User: What surface does this minibinder cover on its target, a protein-ADP-ribose hydrolase from Lactobacillales?

Target: MNKDTQVNRLQQMIAFLMEEKGEVVPDFSRKSEKDLEEIWRGLVNIRPASPADIRYLELEEAYLKQYHTGAIVGLESCQDTNEERVKLYHGDLCHLEVDAIVNAANSDLLGCFIPNHRCIDNAIHTFAGVKLRECCHQIQLGQGKKEPVGSVKVTPSFHLPCEYVFHTVGPFIPSGKPVTPIRKQLLEKCYMSCLKQAEEMKLESIAFCGISTGQFGFPVEDAAQIAVSVVKDWVKQHVFPETVILSTYINEEQMAYRKLLQLS

Starting binder: MTYEELSPEEKLKLAKEDFKDYSDYLDELYKEYQAAMKAGDIEGAAAVLAKMNITRDFMEQEMKDFKEEQKEEEKKAQQ

Folding the sequences together gives this model.
Amino acid sequence: MNKDTQVNRLQQMIAFLMEEKGEVVPDFSRKSEKDLEEIWRGLVNIRPASPADIRYLELEEAYLKQYHTGAIVGLESCQDTNEERVKLYHGDLCHLEVDAIVNAANSDLLGCFIPNHRCIDNAIHTFAGVKLRECCHQIQLGQGKKEPVGSVKVTPSFHLPCEYVFHTVGPFIPSGKPVTPIRKQLLEKCYMSCLKQAEEMKLESIAFCGISTGQFGFPVEDAAQIAVSVVKDWVKQHVFPETVILSTYINEEQMAYRKLLQLS
Amino acid sequence: MTYEELSPEEKLKLAKEDFKDYSDYLDELYKEYQAAMKAGDIEGAAAVLAKMNITRDFMEQEMKDFKEEQKEEEKKAQQ
């Protein structure tokens, strides 16, 4: 694919987003594709959940389709474990071509609104495209309340290579506070809700990020033990989803799962 | 024991404790944010801001839950 085409798309998208805000469009001379991507990401991260101009949406679709085509990862690239139906994936969850990926959402479902903040929720919204936030906003309006901890909502994936995004809100543990039995039960409920939803939809595959382990403060080893316990019990008793992927981005998470799943 | 098995008084006590924990943590995070900004640590300040937003969201939810439990207690007292 032509890299100049992606640069042109980024420049035009940035121009639309800046004009939408009533701001001066910057001079793009001497901006690399990477520089432009960071500018674009920051702008979409803070963008409100409002409808976007159709011309922007067409540019975004073309840009993201090409972006994802070069990065797609299938189940065959996921690591097998001692559990036949459980796989590990260390990398960017947004690259997985699976039936569903799980987003560690906040109670508003709208993403974090912090420009270029490195979290899975921001990444999912960024690489799905701006319609995801609008879709989540409509769900929020329809239910008339914030998303309860332990529940799940399903959206389309928009431009991500998966089919669906499952949005769940995990328990939050302030620094220095304990993992109480209720907080453990809430994290278990997040996994159970997603697995039940995947079963109702008869999904072949689902990939979980680390729920509550980042900004939400759940200790990585405790969270991994809960995830593995729930998933192993589920696959012994249920046909769907056929494959569960435990996805990690940081080495600590990966090592915790490798230990619990006895990788050879 | 599940949350649903708790009495209204137990639920109210948990809401008060969680609210206090979140409120105290938000105060700590605000100090961390100020320190990061003073040091010019923009990435660190963004990470702290993300935690502040999460903490504030949960604190607000606990306040809403507290008010709902108070209303349920008042309804029982009128029966």

Advisor: Its first two helices cover mostly loops, including target F172, P174 and F216, with K146, K177 and R183 nearby. All structures and binding effects here are computed, not measured. Each trial alters the template, the best binder so far.

User: Binder F58, in helix 2, rests against target V149, F172 and F216. How would F58L fare?

Advisor: Likely far worse than the template, with no reliable placement on the target. Leucine probably cannot fill this hydrophobic patch as a ring does.

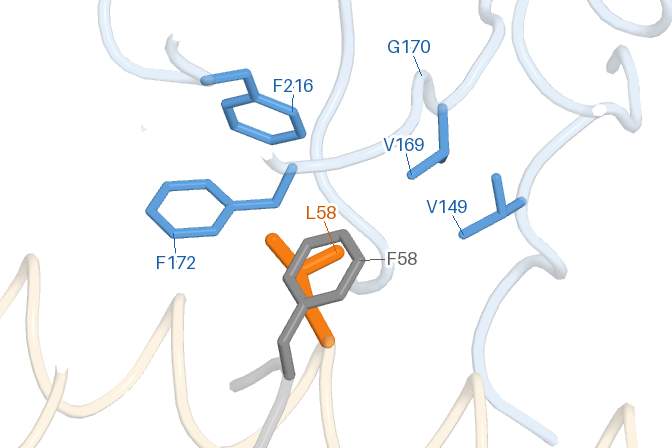
F58L beside target V149, F172 and F216, with the old side chain gray, the new orange and target residues blue. Each close-up shows one of several predicted models, with close polar atoms joined by dashes; a bond that most other predictions lack is treated as absent in the text.

User: Binder D21, in helix 1, forms a salt bridge with target K177. Does D21Q disrupt association?

Advisor: No, predicted association improves, making this the template. Glutamine still lies against K177 and adds a hydrogen bond to target R183, perhaps through its longer reach.

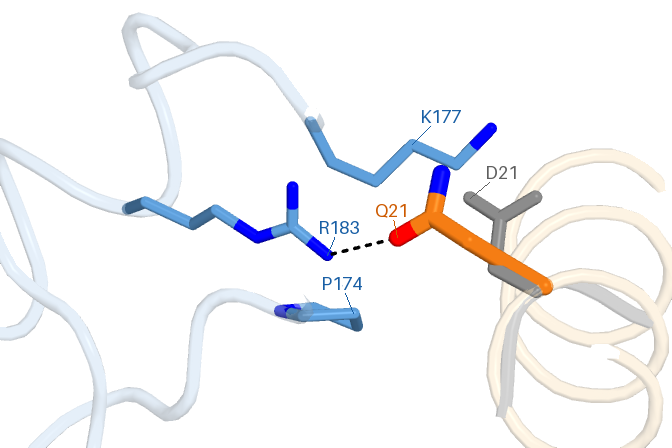
D21Q near target K177 and R183.

User: In helix 2, T55 touches target F172, while D57 bonds with target S107 and K146. Are T55W and D57N tolerated together?

Advisor: No, predicted affinity falls sharply, and no dependable pose emerges. Tryptophan's bulk or the lost negative charge could be responsible.

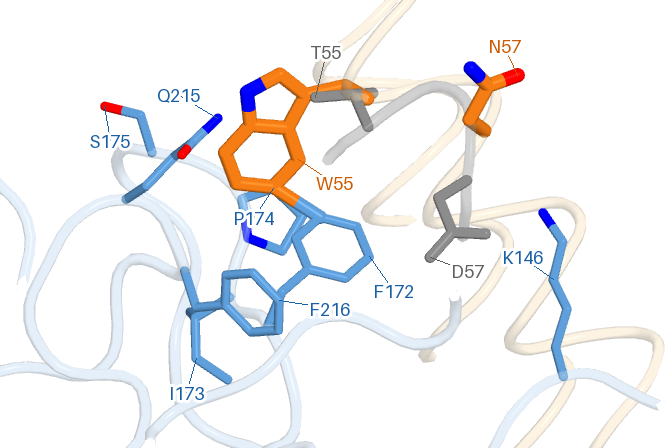
T55W and D57N near target K146, F172 and F216.

User: Binder Y22 lies against target F172 and P174, and A47's backbone hydrogen-bonds to target Q215. How would Y22K with A47V fare?

Advisor: Likely much worse, with the binding geometry uncertain. Lysine may suit those nonpolar rings poorly, though valine could also contribute.

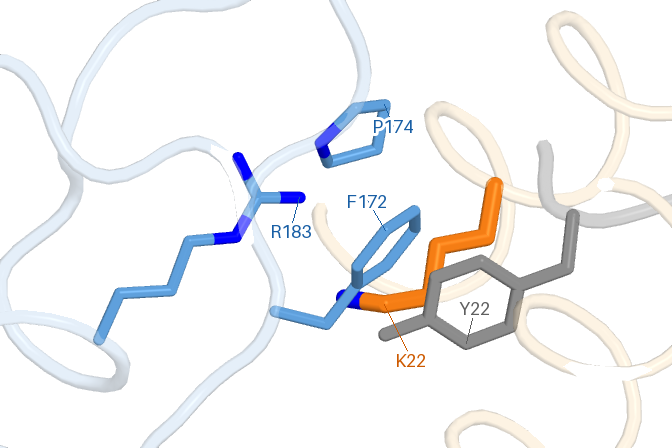
Y22K near target F172, P174 and R183.

User: Binder Y25 touches target F172, P174 and S175, and I54 touches target F172, Q215 and F216. Do Y25R and I54M disrupt association?

Advisor: No, predicted association is about unchanged, and the template stays. Of those partners, arginine keeps P174 and methionine F172. The binder shifts away from target I114 and H117 and gains contacts with P181 and Q185, which may compensate.

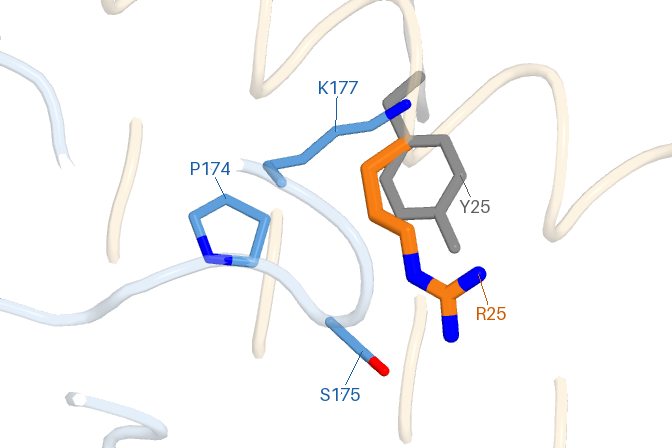
Y25R near target P174, S175 and K177, with the old binder overlaid on the new pose.

User: In helix 1, L14 grazes target I182, and Q21 meets target K177 and R183. Are L14V and Q21N tolerated?

Advisor: No, a large affinity loss is predicted. Valine makes no lasting contact, and asparagine keeps only K177. Both side chains are shorter, so either may fall short of its partner.

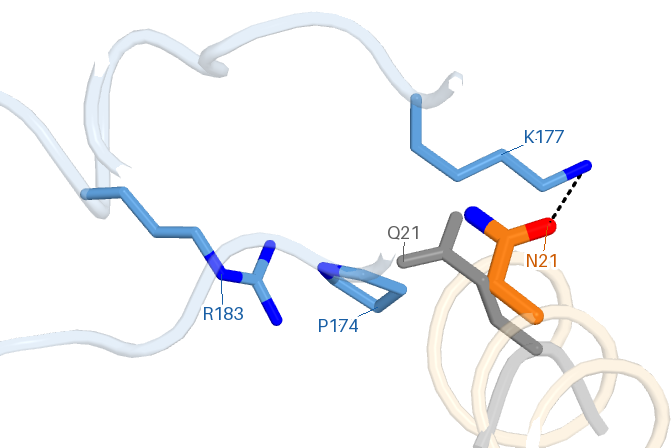
Q21N near target K177 and R183.

User: How would Y25L alone fare, replacing the binder's ring against target F172, P174 and S175?

Advisor: Likely far worse, without a trustworthy pose. Leucine may lack the reach or polar tip that tyrosine and arginine share, although arginine comes with a second replacement.

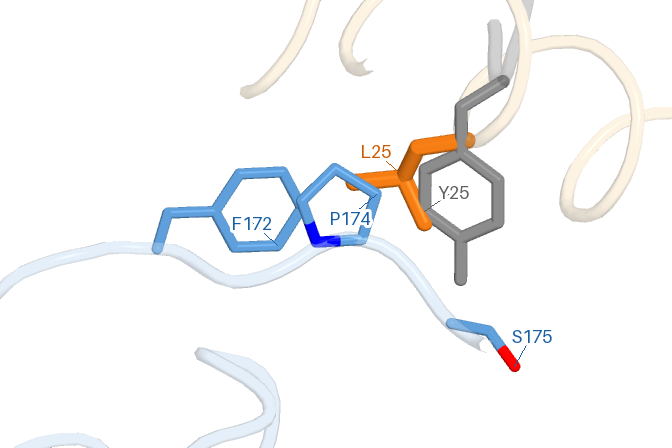
Y25L overlaid on the earlier pose, near target F172, P174 and S175.

User: Binder A15 has no stable contact, while I54 meets target F172, Q215 and F216. Do A15Y and I54F disrupt association?

Advisor: No, stronger association is predicted, and both enter the template. Tyrosine reaches target I182, and phenylalanine nestles against F172 and F216. The binder shifts, leaving target I114 and bringing its own Y3 onto target I182 and L186. Either new ring may improve hydrophobic packing.

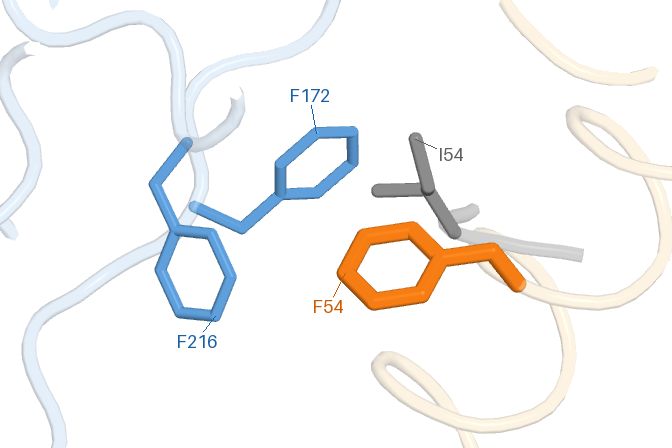
I54F beside target F172 and F216, with the old binder overlaid on the new pose.

User: Binder E4, in the N-terminal loop, brushes target K189, and F58 now contacts target V149, P171, F172 and F216. Are E4K and F58E tolerated?

Advisor: No, predicted affinity drops. Lysine loses K189, possibly through repulsion, and glutamate retains only F172. A charge probably suits that nonpolar patch badly, but the two effects cannot be separated.

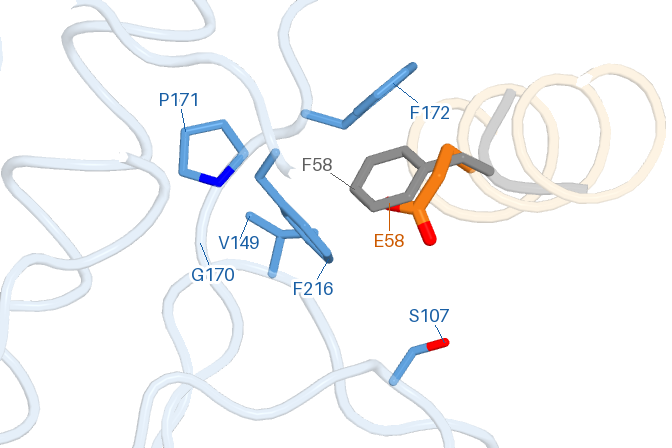
F58E near target V149, P171, F172 and F216.

User: In helix 1, P8 has no regular partner, and Q21 contacts target K177, P178 and R183. How would P8I with Q21D fare?

Advisor: Likely better, so this becomes the template. The restored aspartate forms a salt bridge with R183, which may suit the shifted pose better than the original one. Isoleucine stays off the target but could alter how the helix starts, so the credit is unresolved.

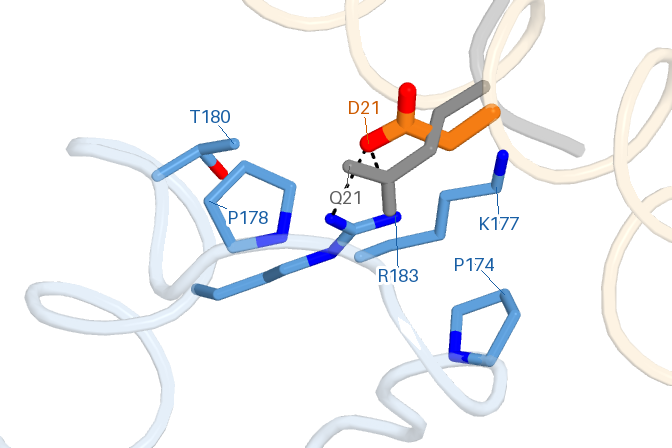
Q21D near target K177, P178 and R183.

User: Binder M1's backbone hydrogen-bonds to target Q185, and K11 skims target I182. Do M1S and K11I disrupt association?

Advisor: Yes, severely, according to the prediction. Serine only grazes target P181, and isoleucine still skims I182. Binder Y3 loses target L186 and E4 loses target K189, suggesting a loosened N-terminus.

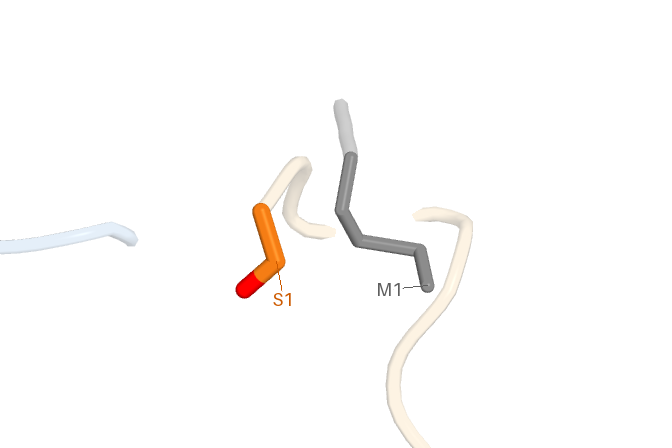
M1S, with the old binder overlaid on the new pose and no target residue close enough to draw.

User: Binder Y15 leans on target I182. Is Y15W tolerated?

Advisor: No, lower affinity is expected. Tryptophan keeps I182, but the binder's N-terminal contacts with target Q185, L186 and K189 disappear. The larger ring may crowd that segment.

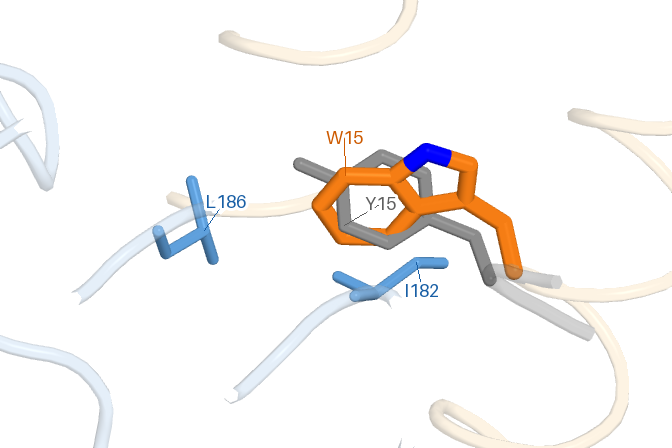
Y15W near target I182 and L186.

User: Binder D21 touches target K177 and pairs with R183. How would D21P fare?

Advisor: Likely far worse. Proline keeps K177 but loses R183, and binder M1 and Y3 lose contacts too. Lacking both a charge and a backbone NH, it probably distorts helix 1 as well as breaking the bridge.

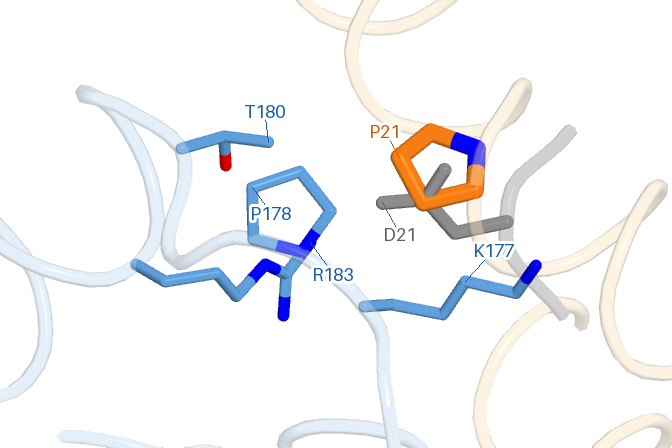
D21P near target K177, T180 and R183.

User: In helix 1, D21 bridges to target R183 and E28 to target K177. Do D21S and E28S disrupt association?

Advisor: Yes, predicted association weakens. S21 only brushes K177, and S28 has no steady partner. Small neutral serines probably cannot substitute for acids facing this basic patch, though either could account for the loss.

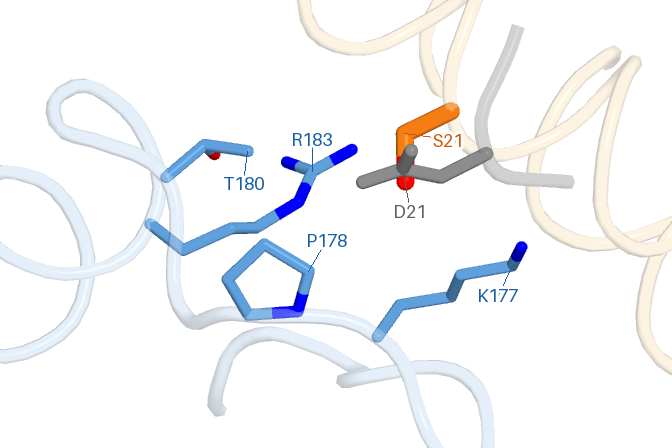
D21S near target K177, T180 and R183.

User: In helix 2, F58 sits among target V149, P171, F172 and F216, and E68 pairs with target K145. Are F58I and E68P tolerated?

Advisor: No, predicted affinity falls steeply. Isoleucine holds only F172, and proline loses the salt bridge. Poorer packing, a distorted helix or both may be responsible.

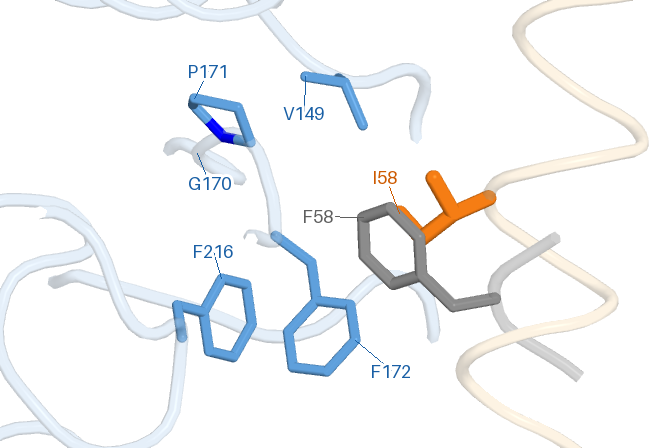
F58I near target V149, P171, F172 and F216.

User: Which design is best overall?

Advisor: The template carrying P8I, A15Y and I54F, with position 21 back to aspartate. It is predicted to bind far better than the start, with a confidently modelled interface.

Final binder: MTYEELSIEEKLKLYKEDFKDYSDYLDELYKEYQAAMKAGDIEGAAAVLAKMNFTRDFMEQEMKDFKEEQKEEEKKAQQ

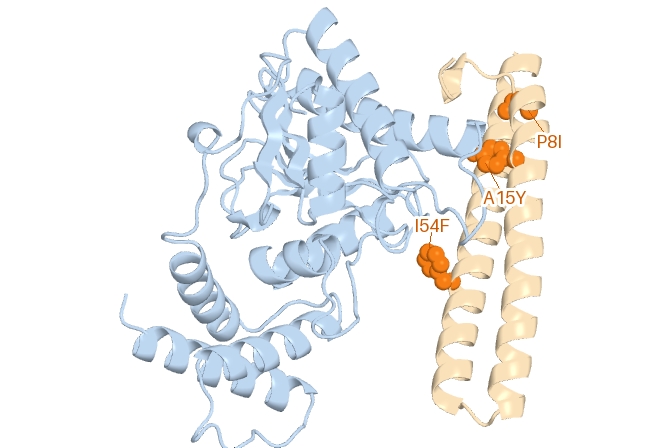
The final complex, with the target pale blue, the binder pale orange and side chains differing from the start as orange spheres.

User: What does this target want from a binder?

Advisor: The predictions favor aromatic rings around target F172, P174 and F216. Binder F58 has the most direct support, followed by Y25, while the evidence for Y22 and F54 comes from paired replacements. Target I182 takes binder Y3, L14 and Y15, with tyrosine preferred over tryptophan at 15.

They also favor acids facing the basic rim: binder D18 and D21 at target R183, E28 at K177, E4 at K189 and E68 at K145. Glutamine can serve at 21, apparently depending on the pose.

They disfavor nonaromatic residues at 58, leucine at 25, proline in the middle of a contacting helix, and changes that pull the binder's N-terminus off target Q185, L186 and K189.